The target is a 4Fe-4S Wbl-type domain-containing protein from Phascolarctobacterium succinatutens. Its binding site spreads over helices, strands and loops, and is approached here by a helical minibinder of 88 residues.

Target sequence: MKAHVQYFCGHEADVDLVGSAAVRQQKLAGLKKSLCAACLAEAWNACVAGCLPREMSIDQWEREYPDCRRMKVDAEKGTVIAWVPENRA

Starting binder sequence: MEELRKLMNELLEVAKEAAKEAPPINRAIIERYYEEAKEIINEGKEQREKVKEVLSIDEFPFVIDYMKQKENFKEFRRILIELIRLLR

Folding the sequences together gives this model.
Amino acid sequence: MKAHVQYFCGHEADVDLVGSAAVRQQKLAGLKKSLCAACLAEAWNACVAGCLPREMSIDQWEREYPDCRRMKVDAEKGTVIAWVPENRA
Amino acid sequence: MEELRKLMNELLEVAKEAAKEAPPINRAIIERYYEEAKEIINEGKEQREKVKEVLSIDEFPFVIDYMKQKENFKEFRRILIELIRLLR
């Protein structure tokens, strides 16, 4: 079922929704509270501007980057990717 | 693994509590994350696979970034680290 949605960021898309009518309405309501994929990617790029990604173990991350705010979990590897400012280690 | 499900739910509740005071965009991100993660937790697949999916949701890095500013970040961080360690 295709539905037209306007995301929280104001961008619009047609999305395929699966499930019963009630489930589809819940999913549509959730999307209206969301950023579209492009806006999420853009926000992340701005967030990590001037930084380089560095893969490390969770133990290393816990020890070395208590103040690092820019991280993603690589759940398949069980590692962390931390974005570290270019002119620092 | 009842422990993994408990930890996932605790993580979500800590984030949701912090979201009550969040600016509109952060609140929307956290609430969306919460809803997507709850959907995954309620599926009939293995708990370890659910943890991988929950930690891979697109909004999650932004949830982490917001949580680092909050008083309850220590609890959030503890649970997150434990979940990652238990994936193996």
């Amino acid at each position: 079922m295709k539905a037209h949605v306007q995301y929280f960021c104001g961008h619009e898309a047609d999305v395929d929704l699966v499930g019963s009518a009630a489930v589809r309405q819940q999913k549509l309501a959730g999307l209206k509270k969301s950023l579209c994929a492009a806006c999420l990617a853009e926000a992340w790029n701005a967030c990590v501007a001037g930084c380089l990604p560095r893969e490390m173990s969770i133990d290393q991350w816990e020890r070395e980057y208590p103040d690092c705010r820019r991280m993603k979990v690589d759940a398949e590897k069980g590692t962390v990717i931390a974005w570290v400012p270019e002119n620092r280690a | 693994m009842e422990e993994l499900r408990k930890l996932m739910n605790e993580l979500l509740e800590v984030a949701k509590e912090a979201a009550k005071e969040a600016p509109p965009i952060n609140r929307a991100i956290i609430e969306r994350y919460y809803e997507e993660a709850k959907e995954i937790i309620n599926e009939g697949k293995e708990q370890r696979e659910k943890v991988k999916e929950v930690l891979s949701i697109d909004e999650f890095p932004f949830v982490i970034d917001y949580m680092k500013q909050k008083e309850n970040f220590k609890e959030f961080r503890r649970i997150l680290i434990e979940l990652i360690r238990l994936l193996r």

At the start, binder helix 2 lies against target F8, K33, S34 and L35, while helix 3 reaches target V73, A75 and E76. Helix 4 covers target L40, A43, W44, M71 and K72, and helix 5 runs along target I58, D59, W61 and E62.

All structures and binding effects described here are computed predictions, and experiments might show otherwise. Each round makes one or more mutations in the working design, meaning the best binder so far.

## Round 1: F62G

F62G is predicted to impair binding severely. The phenylalanine on binder helix 4 rests against target L40, A43 and W44, and with glycine there the binder cannot be placed reliably. Removing the side chain probably uncovers this hydrophobic patch and may also loosen the helix. The starting sequence remains the working design.

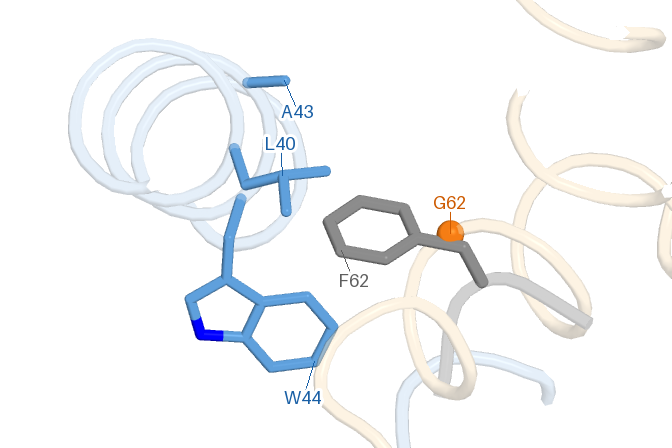
F62G beside target L40, A43 and W44, with the old side chain in gray, the new residue in orange and target residues in blue. Each close-up shows one of several predicted models, with close polar atoms joined by dashes; the text counts only contacts that most of the models share.

## Round 2: E39R+I81M

Predicted affinity is far lower with E39R+I81M, and neither is kept. Beforehand, E39 on binder helix 2 grazes target K27, and I81 on helix 5 sits against target I58, W61 and E62. The mutant has no dependable modelled arrangement. Arginine might repel the lysine, or methionine might fit less snugly than isoleucine, but their effects cannot be separated.

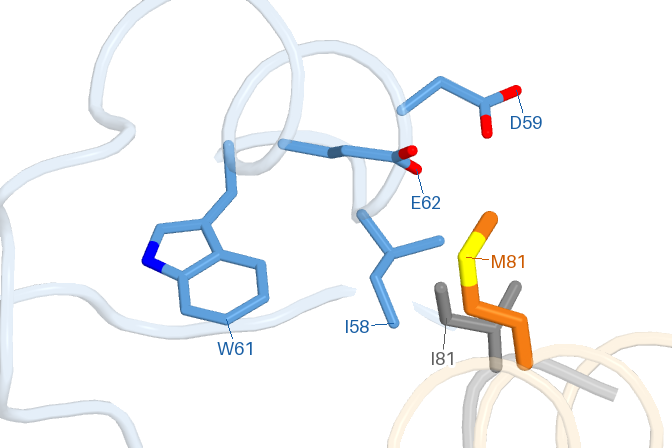
I81M with target I58, D59, W61 and E62.

## Round 3: F62L

F62L is predicted to improve binding. Leucine meets the same target residues as phenylalanine: L40, A43 and W44. Elsewhere, binder I29 now reaches target L35, binder D65 meets target C47, and binder L80 meets target M71. A smaller hydrophobic side chain may let the binder settle closer while still covering the patch. F62L enters the working design.

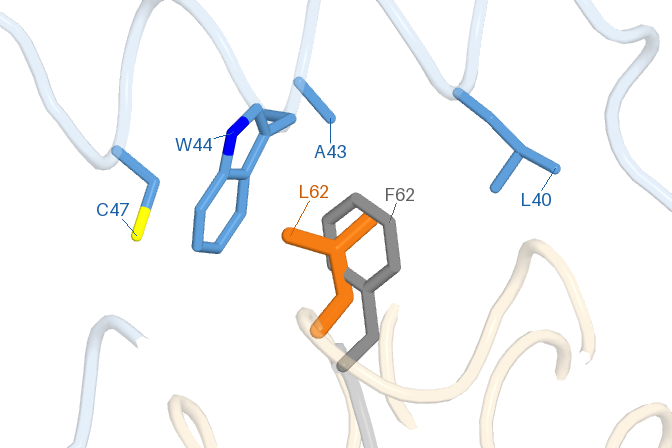
F62L with target L40, A43, W44 and C47.

## Round 4: R32G

R32G is expected to reduce affinity. The arginine on binder helix 2 leans against target S34, which glycine hardly reaches. Both the lost contact and glycine's tendency to destabilize helices could contribute, and the working design keeps R32.

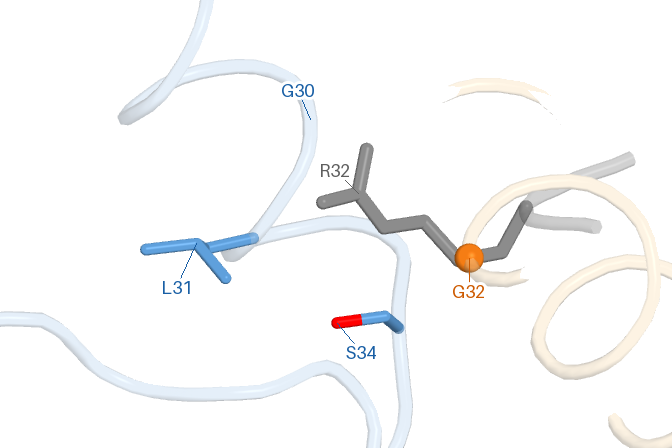
R32G near target G30, L31 and S34.

## Round 5: E35P+I81V

The modelled interface deteriorates sharply with E35P+I81V, so both are dropped. On binder helix 2, proline loses the glutamate's faint contact with target G30 and K33. On helix 5, the shorter valine still meets target I58 and E62 but no longer W61. Binder E59 also leaves target L40, although binder D58 gains a salt bridge to target K72. A helix distorted by proline, thinner hydrophobic packing, or both could explain the result.

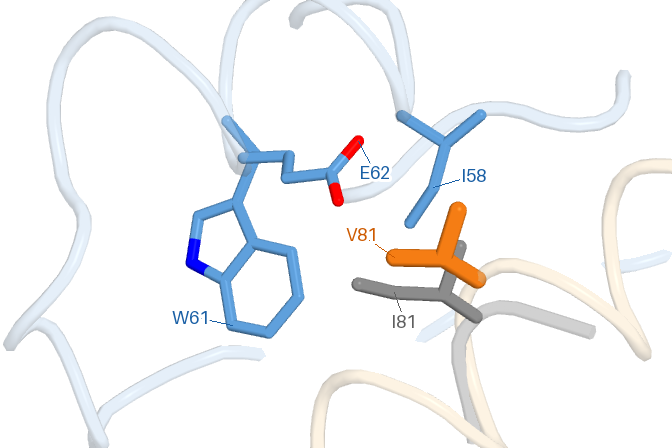
I81V with target I58, W61 and E62.

## Round 6: F60I

F60I is predicted to diminish binding and is not carried forward. The phenylalanine on binder helix 4 only brushes target V73, while isoleucine makes no consistent target contact. Neighbouring binder E59 loses target L40, and new hydrogen bonds elsewhere do not compensate. The ring may help position the helix more than its slight contact suggests.

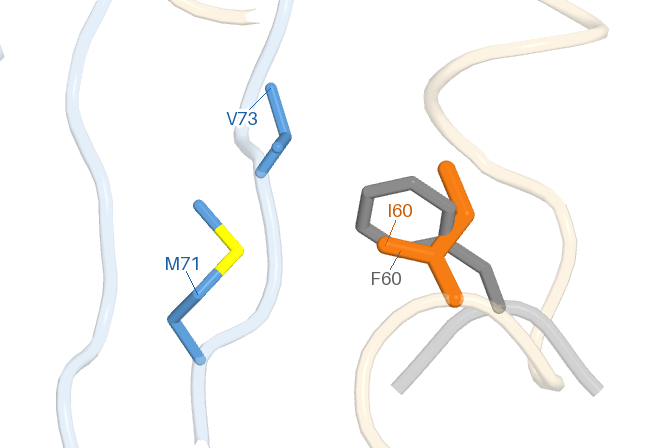
F60I near target M71 and V73.

## Round 7: D65F+M67I

Predicted affinity is higher with D65F+M67I. On binder helix 4, aspartate touches only target C47, whereas phenylalanine extends across C47, R69 and R70. In the following binder loop, the methionine's glancing contact with target R69 becomes a backbone hydrogen bond from I67. Binder E39 also gains a hydrogen bond to target Q26, and binder F60 meets target M71.

An aromatic ring plausibly suits the cysteine and the nonpolar stretches of the arginines, though neither mutation is tested alone. Both join the working design.

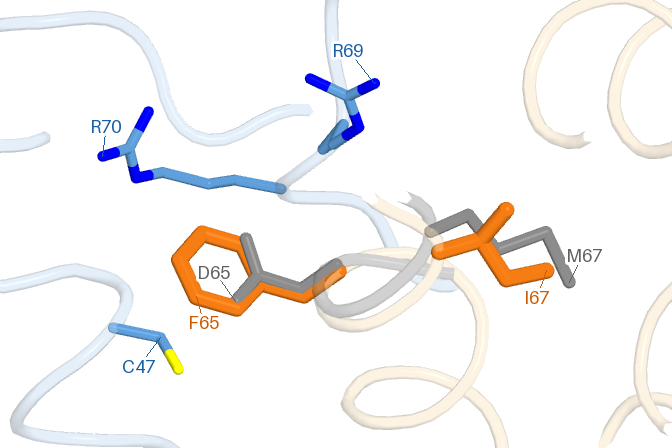
D65F+M67I with target C47, R69 and R70.

## Round 8: R32Q+L87F

R32Q+L87F is predicted to impair binding, and the working design stays as it is. Binder R32 lies against target G30 and hydrogen-bonds to S34; glutamine touches S34 without that bond. On binder helix 5, position 87 only skims target A75 with either side chain. The contacts point toward the loss of arginine, without clearing L87F.

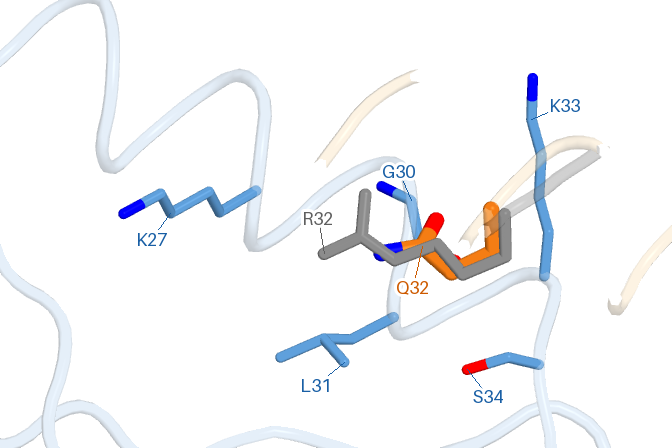
R32Q with target K27, G30, L31, K33 and S34.

## Round 9: A28L+R88Q

A28L+R88Q is expected to enhance affinity. On binder helix 2, alanine has no consistent target contact at this stage, while leucine reaches target F8, a natural hydrophobic partner. At the binder's C terminus, the arginine's salt bridge to target D59 gives way to a hydrogen bond from glutamine to the backbone of target G78. Either change could supply the gain, and both are carried forward.

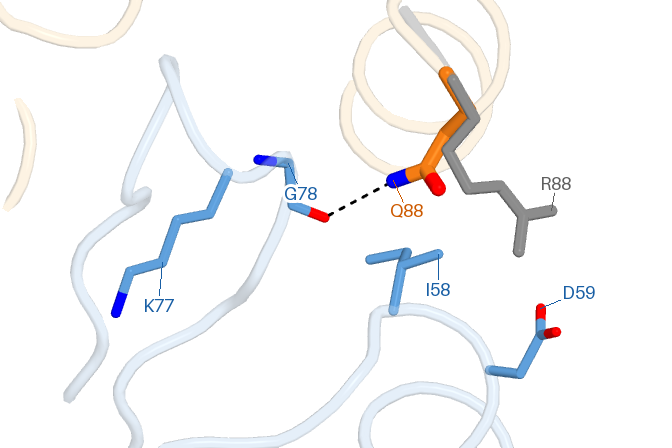
R88Q with target I58, D59, K77 and G78.

## Round 10: I64Y+K70E

Predicted affinity is essentially unchanged by I64Y+K70E. On binder helix 4, tyrosine keeps the isoleucine's contact with target M71, adds W61 and R69, and hydrogen-bonds to the backbone of target C68. On helix 5, glutamate forms a salt bridge to target R69 where lysine had no lasting partner.

Losses nearby may offset these additions: binder F73 leaves target D67, and binder R77 trades its hydrogen bond to the backbone of target P66 for one to Y65. The pair is not adopted.

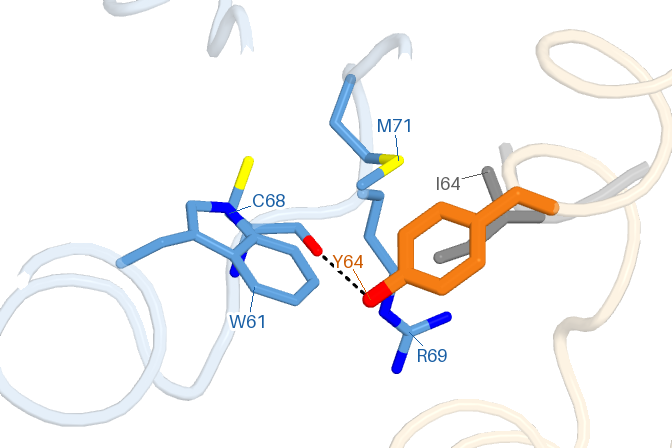
I64Y with target W61, C68, R69 and M71.

## Round 11: N9L+I64Y

N9L+I64Y is predicted to diminish binding greatly and is discarded. Position 9 on binder helix 1 has no stable target contact before or after. The tyrosine again meets target W61, R69 and M71, now without the bond to C68, and binder R32 loses its hydrogen bonds to target G30 and S34. N9L might disturb the binder's helices, or the tyrosine might need E70 alongside it; the contacts do not settle which.

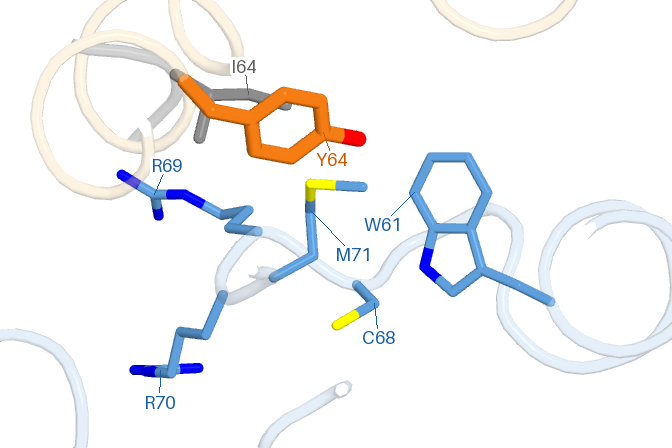
I64Y with target W61, C68, R69, R70 and M71.

## Round 12: I25F+I64Y

With I25F+I64Y, predicted affinity is much lower. In the working design, I25 on binder helix 2 lightly touches target F8, and binder I64 rests on target M71. The mutant cannot be positioned with confidence, so its contacts offer no explanation. Crowding by the larger aromatic side chains is one possibility. Both isoleucines stay.

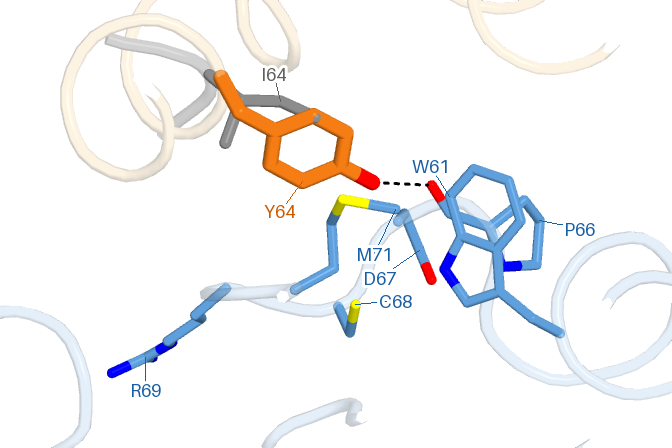
I64Y with target W61, P66, D67, C68, R69 and M71.

## Round 13: R32S

The modelled interface deteriorates with R32S. Binder R32 now stretches along target G30, K33 and S34, hydrogen-bonding to S34 and the G30 backbone. Serine retains only a marginal contact with S34. As with glycine and glutamine, the likely shortfall is arginine's combination of reach and hydrogen-bond donors. R32 is retained.

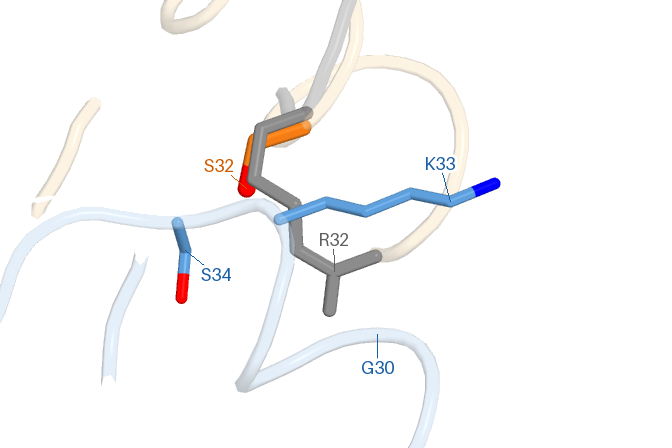
R32S with target G30, K33 and S34.

## Round 14: N26E

N26E is predicted to leave binding about the same. Neither side chain at this position on binder helix 2 engages the target consistently, which may be why the added charge matters little. Elsewhere, gains such as binder L62 meeting target L40 accompany losses such as binder F60 leaving target M71. The working design keeps N26.

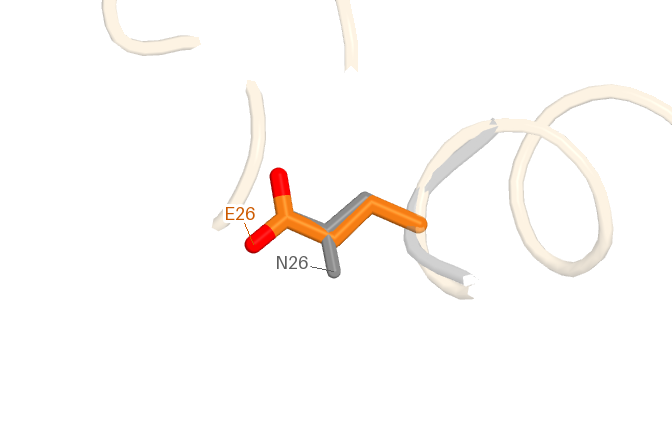
N26E, with no target residue close enough to be drawn.

## Round 15: F65P+I67M

F65P+I67M is expected to reduce affinity, and neither is kept. Proline on binder helix 4 still touches target C47 but gives up the phenylalanine's contacts with R69 and R70, including a backbone hydrogen bond to R69. The restored loop methionine makes its own backbone bond to target R69, which binder I67 by now only grazes. That apparently cannot make up for losing the ring, or for any strain proline adds.

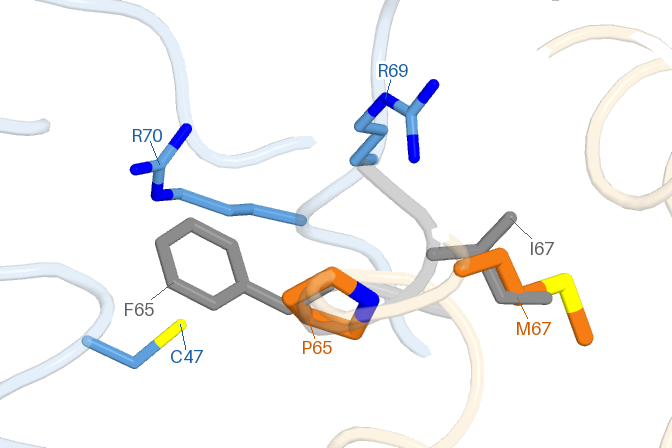
F65P+I67M with target C47, R69 and R70.

## Round 16: E59I+L62M

E59I+L62M is predicted to impair binding strongly, so the working design is unchanged. The local contacts on binder helix 4 do not explain this: isoleucine keeps target L40, and methionine keeps target A43 and W44 while adding C47. However, binder R32 loses target G30 and binder F60 loses target M71, suggesting that the pair shifts how the binder sits.

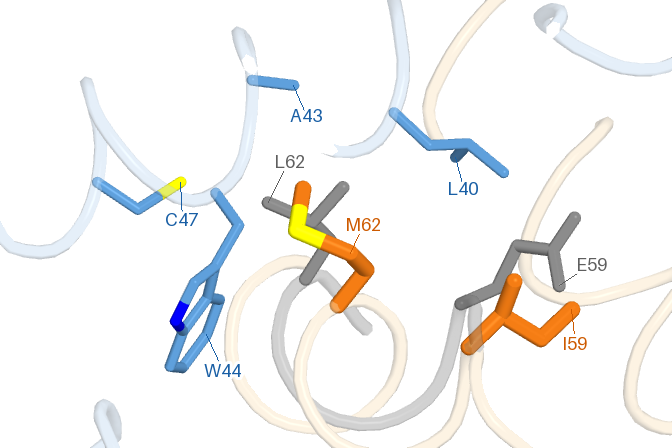
E59I+L62M with target L40, A43, W44 and C47.

## Round 17: R32Y+L62E

Predicted affinity is far lower for R32Y+L62E. Tyrosine on binder helix 2 touches target G30 and S34 but lacks the arginine's hydrogen bonds. On helix 4, leucine's packing against target A43 and W44 fades to weak contact between glutamate and L40, A43 and W44. A charge is probably costly on this hydrophobic patch, though both mutations may contribute. Neither is adopted.

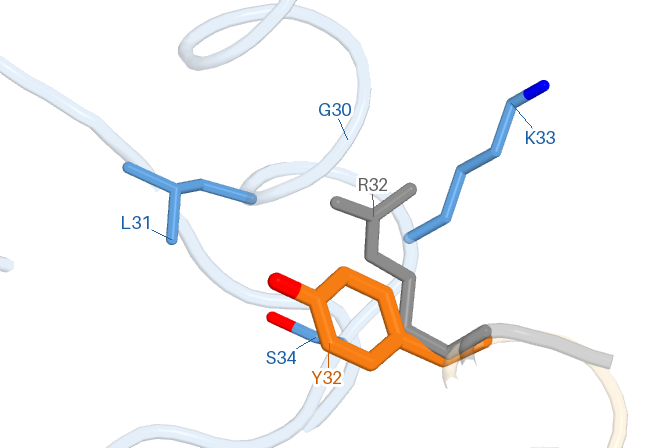
R32Y with target G30, L31, K33 and S34.

## Round 18: L28A+P61E

The modelled interface deteriorates greatly with L28A+P61E, and the pair is set aside. Alanine on binder helix 2 touches target K33 instead of F8, which binder I25 picks up. On helix 4, glutamate keeps the proline's contacts with target W44 and K72 and adds salt bridges to R70 and K72. Meanwhile, binder L55 leaves target V73, and binder R77 loses its bond to target P66. The new charge pairs seem unable to repay the loss of leucine's bulk, proline's rigidity, or both.

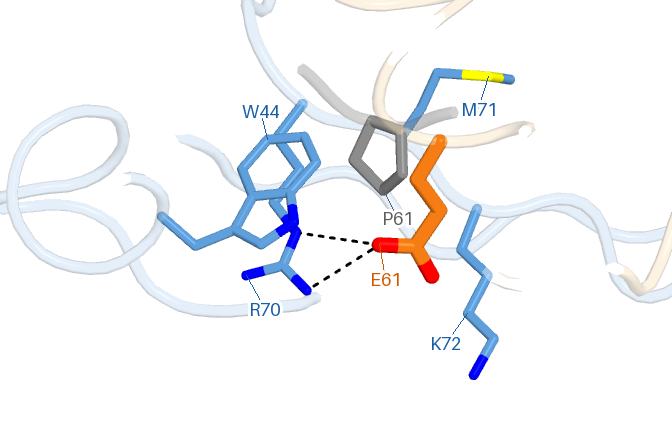
P61E with target W44, R70, M71 and K72.

## The final design

The best design is the one reached in round 9, carrying A28L+F62L+D65F+M67I+R88Q. Its predicted affinity is far higher than that of the starting binder, and its interface is modelled with confidence.

Final binder sequence: MEELRKLMNELLEVAKEAAKEAPPINRLIIERYYEEAKEIINEGKEQREKVKEVLSIDEFPLVIFYIKQKENFKEFRRILIELIRLLQ

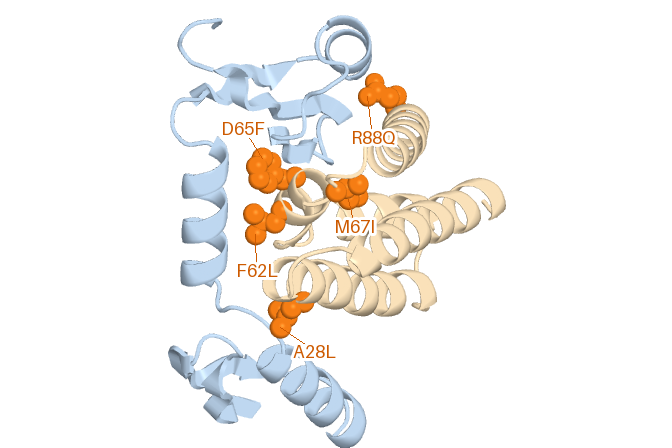
The whole final complex, with the target in pale blue, the binder in pale orange and side chains that differ from the start as orange spheres.

## What this target wants from a binder

The predictions favor a largely hydrophobic face on binder helix 4. Leucine at position 62, against target A43 and W44, is the only gain traced to a single mutation. Phenylalanine is preferred to isoleucine at binder position 60, beside target M71 and V73. Binder F65, spanning target C47, R69 and R70, is favored together with I67.

On helix 2, the predictions favor arginine at position 32 for its reach and hydrogen bonds to target G30 and S34. Binder L28 against target F8 is favored jointly with the terminal Q88, which bonds to the backbone of target G78. On helix 5, the final model places binder I81 and I84 around target I58, with binder R77 bonding to the target backbone and R85 pairing with target D59 and E62. None of these helix 5 residues is tested alone.

The predictions argue against glycine at binder position 62, and glycine or serine at 32. Paired mutations give less certain warnings against glutamate at 61 or 62, E59I with L62M, proline at 35 or 65, and replacing I81. Tyrosine at 64 adds contacts where it can be modelled, yet brings no predicted gain in any pairing tried. Overall, the predictions favor side chains that fit their own patch while leaving the rest of the interface seated.